Designing a minibinder against an AbiEii/AbiGii nucleotidyl transferase

The surface covered by the binder has two neighbouring parts. One is a set of strands and their adjoining loops, with small polar side chains, a few hydrophobic ones and some acids. The other is a region of helices and loops rich in arginine and lysine. The target is a bacterial nucleotidyl transferase of the AbiEii/AbiGii toxin family, and the binder is a helical protein of 66 residues. Nothing here is measured in a lab: all structures are predicted, and each effect is judged by how a computer model rates the interface.

Target sequence: MITKEQIQELAKKFSIDWYSIMREYLQIVFLASLYESKSSQDVYFKGGTAIRLLLNSFRFSEDLDFTVRLHSEDIEKLVIKTVEKMKLTVPNIAFKKLKTIHKSYSGSLQFKDEEYKSPVNIHLEFSYREKPLTQKESVLETLFPVNPYPLIIHLSWNEILAEKIRALMTRTKGRDLFDTWYLMSKGTEIDLSLINKKMALYGRKITKEDIVNKVKNFNYEILEGDLNKYLPATHRKLTEQLKEILEKKLI

Starting binder sequence: SIEDFDVETDIEFMLQLIEELKKNAWYLSKKEAEKLAKKWLKVAEKKAKTEEAKELIEEVRNAYVQ

Structure prediction before any mutation:
């Protein structure tokens, strides 16, 4: 179990609050426990936390999101086993199943301990509404006290980018604009065919011009308000430039 | 409040509603979650035009209102 002293050291190093540090520790321990199981081969890590942990993004992320080739019953068995393994490192961890909506098994992890000011919560989402199209494996290297480093099965960066562009086009959250930029800055290219396979789930088809226009018209106050609470203090100036930088990369 | 959602379509409205409802349901009793879902579904029903949005409305109703 991570100590208060280790949390304080990491919070100083990353210029972020203790809650974000503890949340990331618990995310990593959950992932390590999950990917020890043989049945995890059908579980594909994705979303902002995959970008954070596996591609070294500098924004913090709240959730653990997965695409799965499992039915709800098998997902639940895997999650329960994972939480039992996680308790070997984090005895005070609890799990609550949430309602399954839109073919996604949902739950929440809660860490509660009297040594800490508030509980730490992590939402888990295991989507089976669409098939994973790609697979990649990456070692999660971390400064957190987790040993050995887990081998993570995840969607390719191209597929994660396609889902982020779908999110950018179907909602207005600054984190989706940031993640789109970050993936492209790391060499991931727009694949409009793949994006439109993802958009077809919602009965839409888009062009590159639609994406450019969404970025151009993105409200700065919404961008700042959503994104800055997940950025270290040393990186919050990026929000001022992000729209222009991303727009140039899309053209 | 869900009326503050910055979305263009009824499907987008429902996707954001589902996300927020799941996150809020962690902190709520079963009765409180049902009451919130009923309140939010009233707004969603006024906005829903597509069959996809209507299907999502019924999924939320089945999950939280019964």
């Amino acid at each position: 179990m991570i100590t208060k002293e280790q949390i304080q050291e990491l919070a100083k190093k990353f210029s972020i609050d203790w809650y974000s540090i503890m949340r990331e520790y618990l995310q990593i321990v959950f992932l390590a426990s999950l990917y020890e199981s043989k049945s995890s081969q059908d579980v594909y890590f994705k979303g902002g936390t995959a970008i954070r942990l596996l591609l070294n993004s500098f924004r913090f992320s709240e959730d653990l999101d997965f695409t799965v080739r499992l039915h709800s019953e098998d997902i639940e068995k895997l999650v329960i086993k994972t939480v039992e393994k996680m308790k070997l490192t984090v005895p005070n961890i609890a799990f609550k199943k949430l309602k399954t909506i839109h073919k996604s098994y949902s739950g929440s992890l809660q860490f509660k301990d009297e040594e800490y000011k508030s509980p730490v919560n992590i939402h888990l989402e295991f989507s089976y509404r669409e098939k994973p199209l790609t697979q990649k494996e990456s070692v999660l290297e971390t400064l957190f006290p987790v040993n050995p480093y887990p081998l993570i099965i995840h969607l390719s960066w191209n597929e994660i980018l396609a889902e982020k562009i779908r999110a950018l086009m179907t909602r207005t959250k600054g984190r989706d604009l940031f993640d789109t930029w970050y993936l492209m800055s790391k060499g991931t290219e727009i694949d409009l065919s793949l994006i439109n396979k993802k958009m077809a789930l919602y009965g839409r088809k888009i062009t590159k011009e639609d994406i450019v226009n969404k970025v151009k018209n993105f409200n700065y106050e919404i961008l700042e308000g959503d994104l800055n609470k997940y950025l270290p203090a040393t990186h919050r100036k990026l929000t001022e430039q992000l729209k222009e930088i991303l727009e140039k990369k899309l053209i | 409040s869900i009326e503050d959602f910055d979305v263009e379509t009824d499907i987008e409205f429902m996707l954001q509603l589902i996300e927020e409802l799941k996150k809020n349901a962690w902190y709520l009793s079963k009765k409180e979650a049902e009451k919130l879902a009923k309140k939010w579904l009233k707004v969603a029903e006024k906005k829903a035009k597509t069959e996809e949005a209507k299907e999502l409305i019924e999924e939320v109703r089945n999950a939280y209102v019964q």

At the start, binder helix 1 spans both parts of the site, from E12 beside target T170 and R204 to W26 on the target's strands. Helix 3 lies along the target loop containing K99, I101 and H102. Each step changes the running best, and a variant replaces it only by ranking higher. Target residues are labelled as such; all others belong to the binder.

Step 1 combines L15→F in helix 1 with V60→A in helix 3, and the variant ranks lower. L15 had rested against target H102 and Y202, while V60 only grazed target I101. The variant cannot be placed reliably on the target. A rigid ring may crowd position 15, or alanine may leave helix 3 less supported, but the two effects cannot be separated.

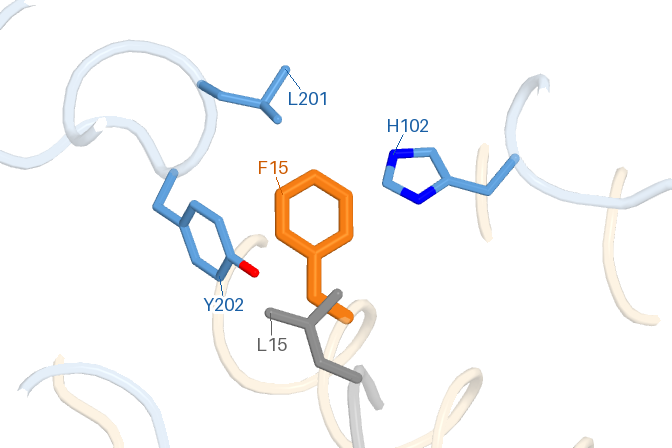
L15→F beside target H102, L201 and Y202, with the old side chain in gray, the new one in orange and target residues in blue. Each close-up shows one of several predicted models, with close polar atoms joined by dashes; only those that persist from model to model count as bonds in the text.

Step 2, F13→K in helix 1, ranks higher and becomes the running best. Neither side chain keeps a consistent contact with the target, yet the binder settles differently. E19 trades its salt bridge with target R171 for one with target K173, and K22 gains contact with target L98 and H123. E12 loses its salt bridge to target R204, and L15 leaves target Y202. The benefit seems indirect: lysine may suit a position outside the packed interface better than a hydrophobic ring does.

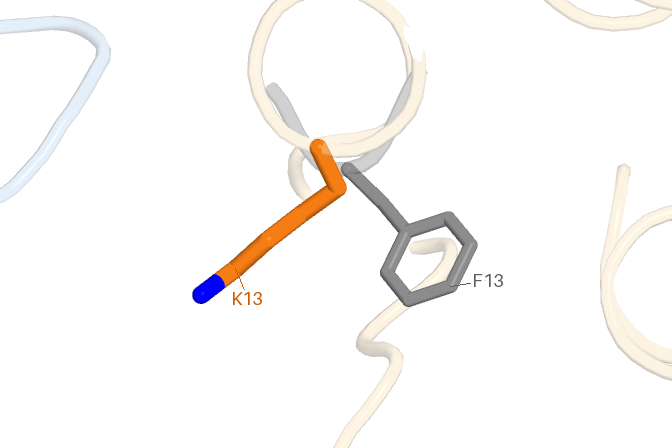
F13→K, with no target residue near enough to be drawn.

Step 3 tries A25→W, near the end of helix 1, and ranks far lower. The alanine had lain against target L98, with its backbone hydrogen-bonded to target K96. With tryptophan, no dependable complex emerges. A backbone bond needs a close approach, which so large a side chain probably obstructs.

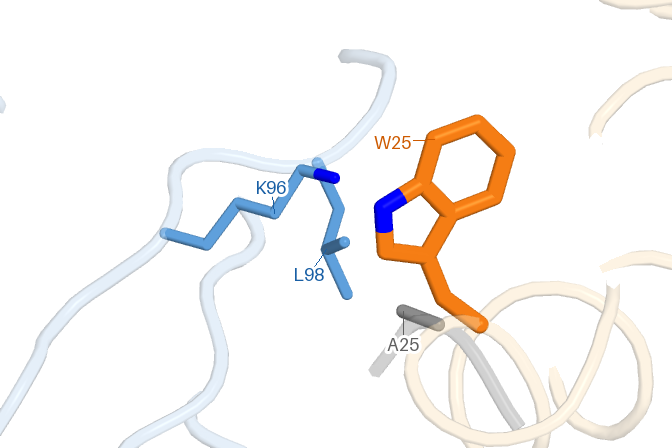
A25→W next to target K96 and L98.

In step 4, E12→T together with L56→M also ranks far lower. E12 had touched target T170 and R171 and hydrogen-bonded to target Y202, and L56, in helix 3, had leaned on target H102. The binder's placement becomes uncertain. Threonine lacks glutamate's reach and charge, and methionine is more flexible than leucine, so either could be responsible.

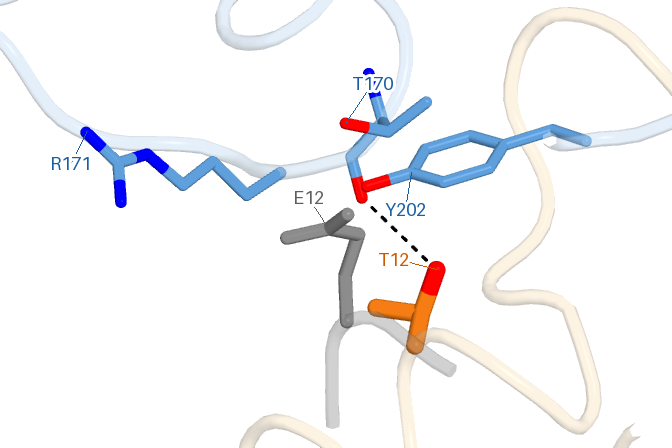
E12→T among target T170, R171 and Y202.

Step 5 makes Q16→F in helix 1, and the design ranks lower. Glutamine only brushed target R171 and K173, whereas the ring lies against target K173. Elsewhere, the A63 backbone gains a hydrogen bond to target K99, and W26 loses touch with target L109. More contact at position 16 is evidently not enough, perhaps because a hydrophobic ring is a poor partner for this charged patch.

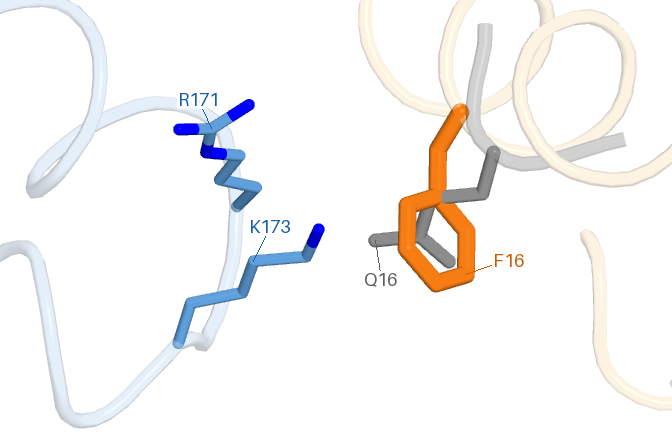
Q16→F facing target R171 and K173.

With E59→N in helix 3, step 6 ranks far lower. The glutamate had accepted a hydrogen bond from the backbone of target H102, and without it the model finds no convincing arrangement. Asparagine can form hydrogen bonds too, but it is shorter and neutral, so it likely fails to hold this loop as a carboxylate does.

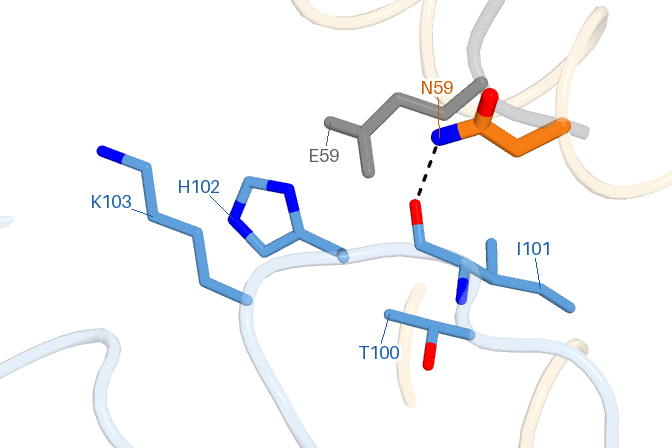
E59→N at the target loop of T100, I101, H102 and K103.

Step 7 shortens two side chains, E12→D and L15→V, and ranks lower. Aspartate only skims target T170, giving up glutamate's contact with target R171 and its hydrogen bond to target Y202. Valine no longer reliably reaches target H102. A new salt bridge from E8 to target R204 does not make up the difference. Both substitutions keep the chemical class and lose reach, though their shares of the drop are unknown.

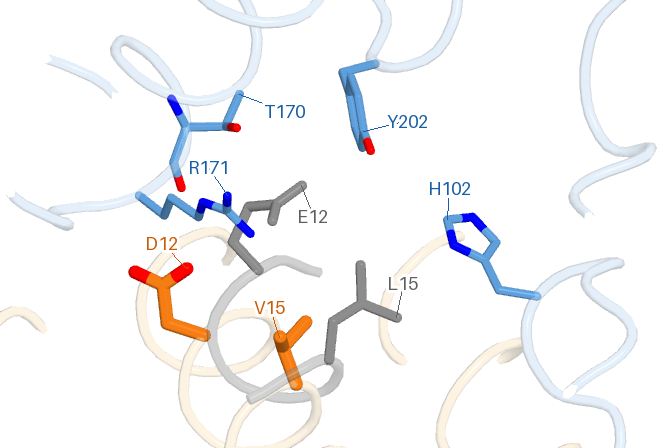
E12→D and L15→V with target H102, T170, R171 and Y202.

Step 8, E12→I alone, ranks lower. Isoleucine touches target T170 and Y202, but it cannot hydrogen-bond to the tyrosine and loses contact with target R171. The salt bridge from E19 to target K173 also goes. This suggests that position 12 needs its polar tip as well as its carbon chain.

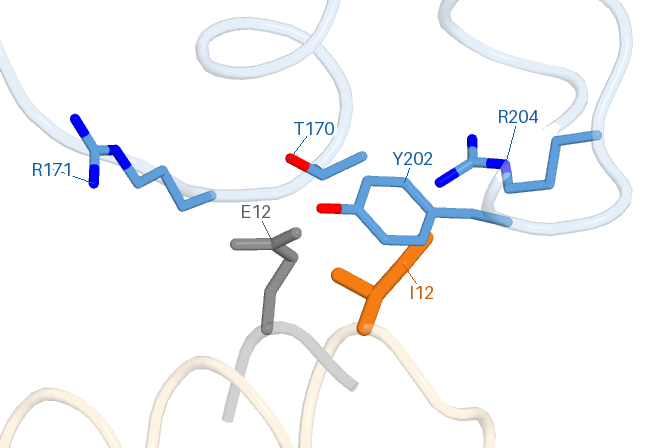
E12→I near target T170, R171, Y202 and R204.

Step 9 introduces W26→A at the end of helix 1; it ranks higher and is carried forward. Tryptophan had spread over target A94, F95, K96, S108, L109 and Q110, with a hydrogen bond to target S108. Alanine instead touches target L98 and bonds through its backbone to target K96, taking over that bond from A25. As the binder repositions, K22 leaves target L98, meets target I101 and hydrogen-bonds to the backbone of target K99. K23 reaches target H123, and E19 loses its salt bridge to target K173. Despite its broad contact, the tryptophan may have kept the helix from seating well.

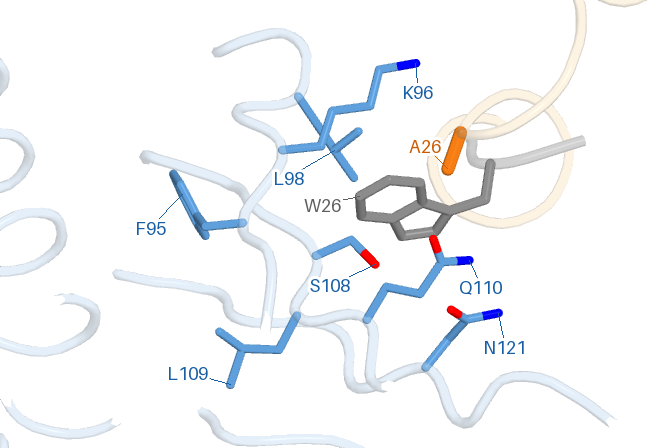
W26→A over target F95, K96, L98, S108, L109, Q110 and N121.

Step 10, E59→Y, ranks far lower. By now E59 lies against target I101 as well as bonding to the backbone of target H102, and the tyrosine variant has no trustworthy placement. Since a shorter and a bulkier neutral residue both fare badly, the loop appears to need glutamate's particular combination of length and charge.

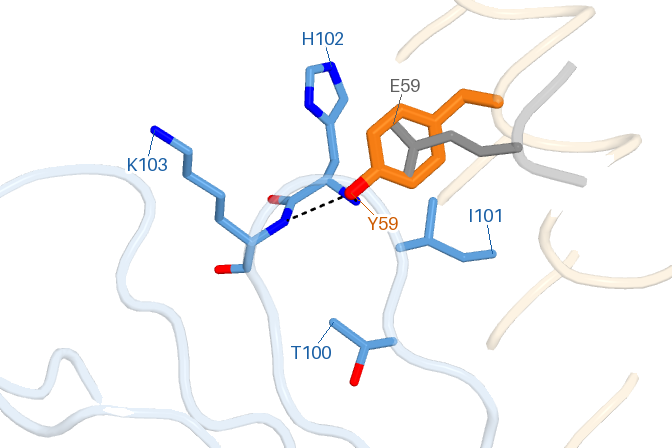
E59→Y alongside target T100, I101, H102 and K103.

The variant in step 11, L15→M, ranks lower. Methionine touches target H102 just as leucine does, so the differences lie elsewhere. E12 gains a salt bridge to target R204 and A63 meets target I101, but I11 and E12 lose their respective contact and hydrogen bond with target Y202, and K22 loses its bond to the backbone of target K99. Leucine's shape may help keep helix 1 aligned for these interactions.

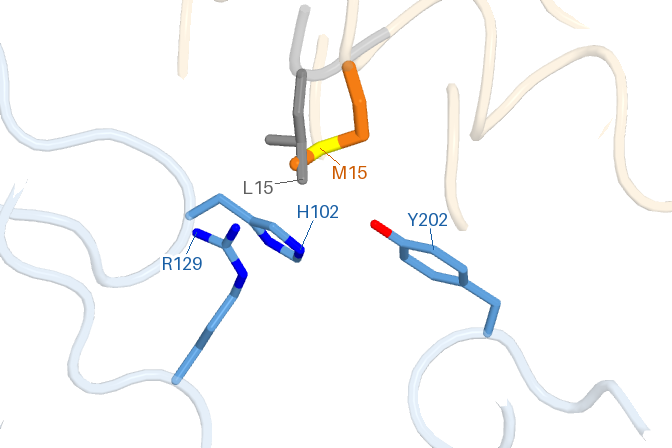
L15→M with target H102, R129 and Y202.

Step 12 makes E19→Q in helix 1, which ranks higher and joins the running best. The glutamate had touched target H123 while sitting close to the like charges of target D63, D65 and E125. Glutamine keeps the histidine contact and hydrogen-bonds to target D63. K23 also gains a salt bridge to target E62, and A63 contacts target I101. The likely explanation is that an amide of nearly the same size turns repulsion into a favourable bond.

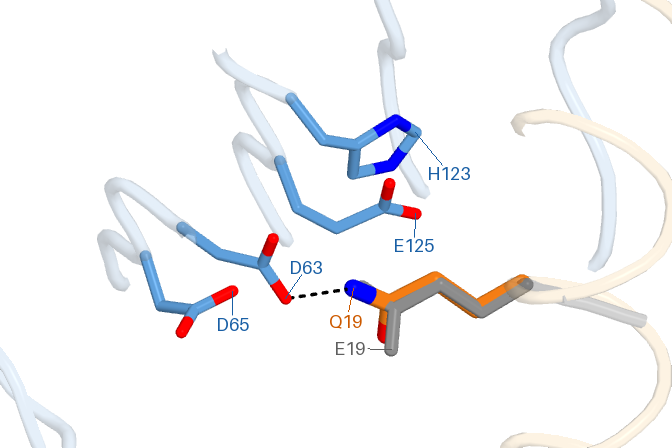
E19→Q among target D63, D65, H123 and E125.

Step 13 pairs Q16→E with E51→P and ranks higher, so both are kept. Where glutamine made only glancing contact, E16 forms a salt bridge with target R171 and lies against target K173. Position 51, in helix 3, has no lasting target contact before or after, and the K23 salt bridge to target E62 disappears. Charge matching at position 16 is a plausible cause, but proline could also affect the fold, and neither substitution is tested alone.

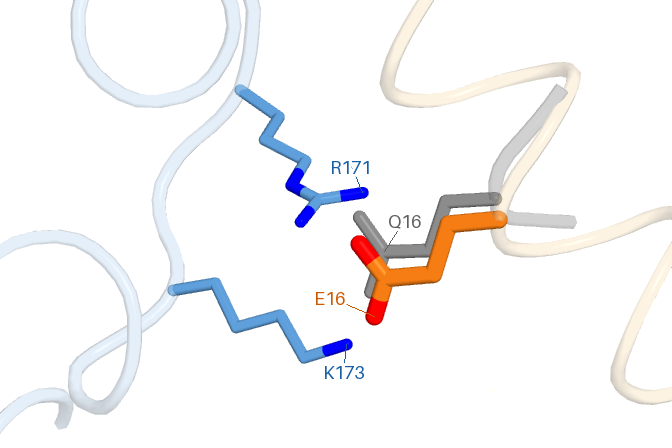
Q16→E beside target R171 and K173.

In step 14, L15→I with K22→Y ranks far lower, and the model no longer settles on a complex. L15 had contacted target H102. K22 had lain against target I101, S106 and H123, hydrogen-bonded to target S106 and the K99 backbone, and formed a salt bridge with target E125. Tyrosine is unlikely to reproduce that network, although isoleucine's different branching may also contribute.

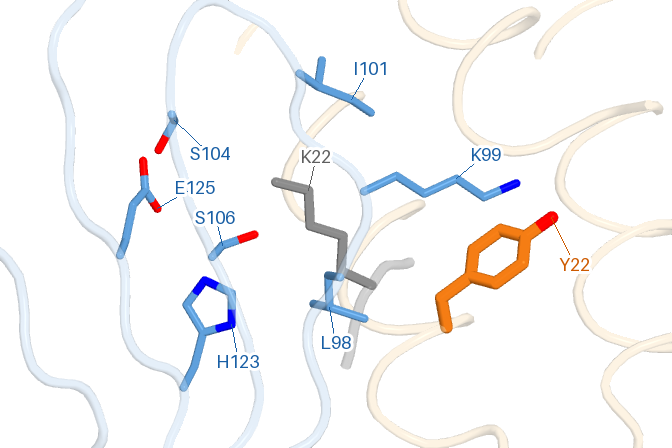
K22→Y surrounded by target L98, K99, I101, S104, S106, H123 and E125.

Step 15, V60→M, ranks lower. Methionine makes fuller contact with target I101 than valine does, and K23 regains its salt bridge to target E62. These gains leave the drop unexplained.

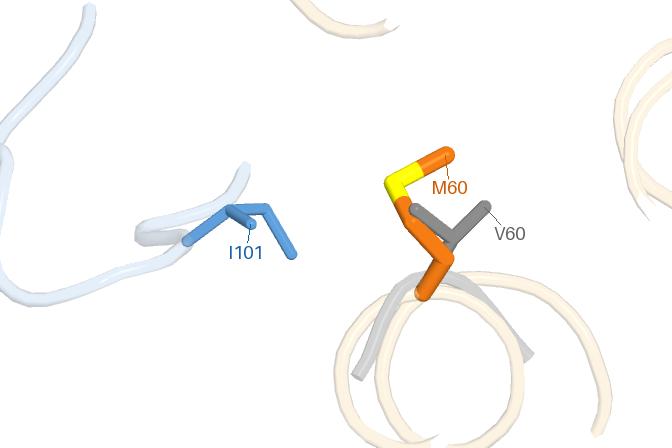
V60→M next to target I101.

K13→Y, in step 16, ranks lower too. In the running best the lysine now lies along target R171, while tyrosine only grazes target T170. E12 also loses a salt bridge that it has acquired with target R166. As with the original phenylalanine, an aromatic ring here seems to favour a poorer placement of the helix.

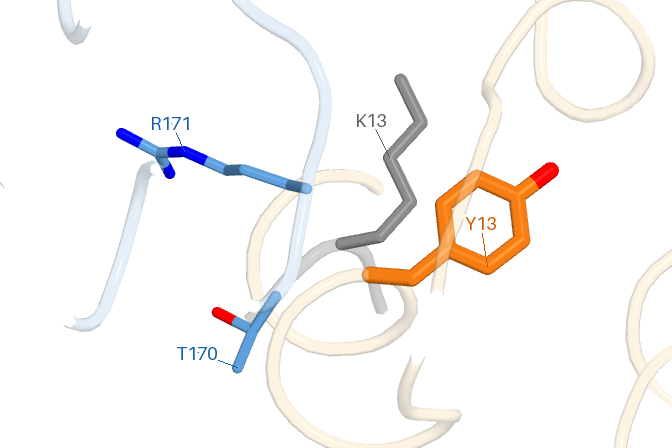
K13→Y near target T170 and R171.

Step 17 repeats E12→I on the newer running best, and again it ranks lower. Isoleucine touches target R166, T170 and Y202, but offers neither the salt bridge to the arginine nor the hydrogen bond to the tyrosine. L15 gains contact with target Y202 and E16 with target R171, while K22 loses target H123. The same result in two backgrounds supports a role for the carboxylate.

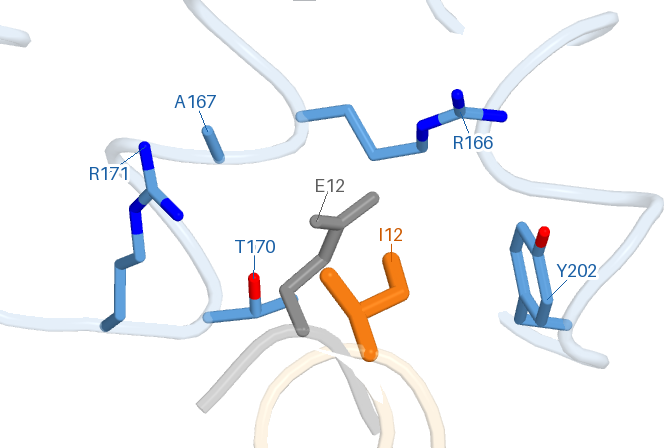
E12→I with target R166, A167, T170, R171 and Y202.

Step 18 places D10→L in the loop before helix 1 and ranks far lower. Aspartate had touched target T170 and formed a salt bridge with target R204; with leucine, the binder's position cannot be predicted with confidence. The lost charge is a likely reason, and aspartate may also help cap the start of the helix.

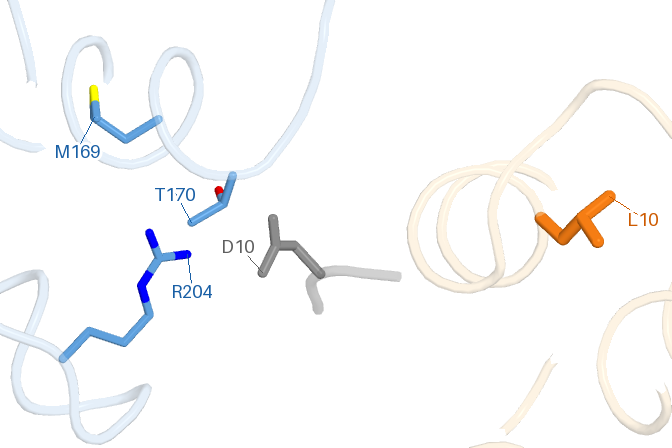
D10→L, overlaid on the earlier design's pose, near target M169, T170 and R204.

The best design overall comes from step 13 and carries F13→K, Q16→E, E19→Q, W26→A and E51→P. It ranks far higher than the start, and its interface is predicted with confidence. In it, Y27 lies against target K96, S108 and Q110, part of the surface that W26 once covered, and hydrogen-bonds to target S108.

Best design sequence: SIEDFDVETDIEKMLELIQELKKNAAYLSKKEAEKLAKKWLKVAEKKAKTPEAKELIEEVRNAYVQ

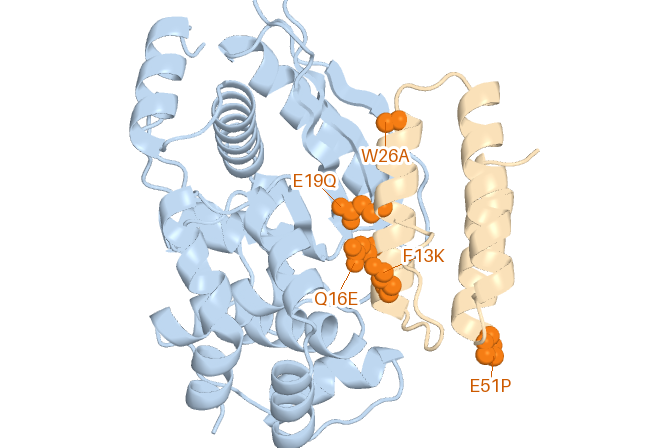
The whole final complex, with the target in pale blue, the binder in pale orange and side chains that differ from the start as orange spheres.

The predictions favor a helix 1 whose charges follow the target's surface. Toward the basic region, they favor aspartate at 10 for target R204 and glutamate at 12 for target R166 and Y202, with glutamate at 16 for target R171 supported only as part of a pair. Toward the acids around target D63 and E125, they favor neutral glutamine at 19 and retain lysines at 22 and 23. The target's I101 and H102 loop is best met by glutamate at 59 and leucine at 15, with I18, L56 and A63 adding contact. Alanine is preferred at 25 and 26, where the helix approaches target K96 and L98, and lysine at 13. The changes to avoid are hydrophobic replacements for the acids at 10, 12 and 59, an acid at 19, aromatic rings at 13, 16, 25 and 26, and methionine at 15 or 60. On this target, matched charge and a well-seated helix appear to do more for predicted binding than added bulk.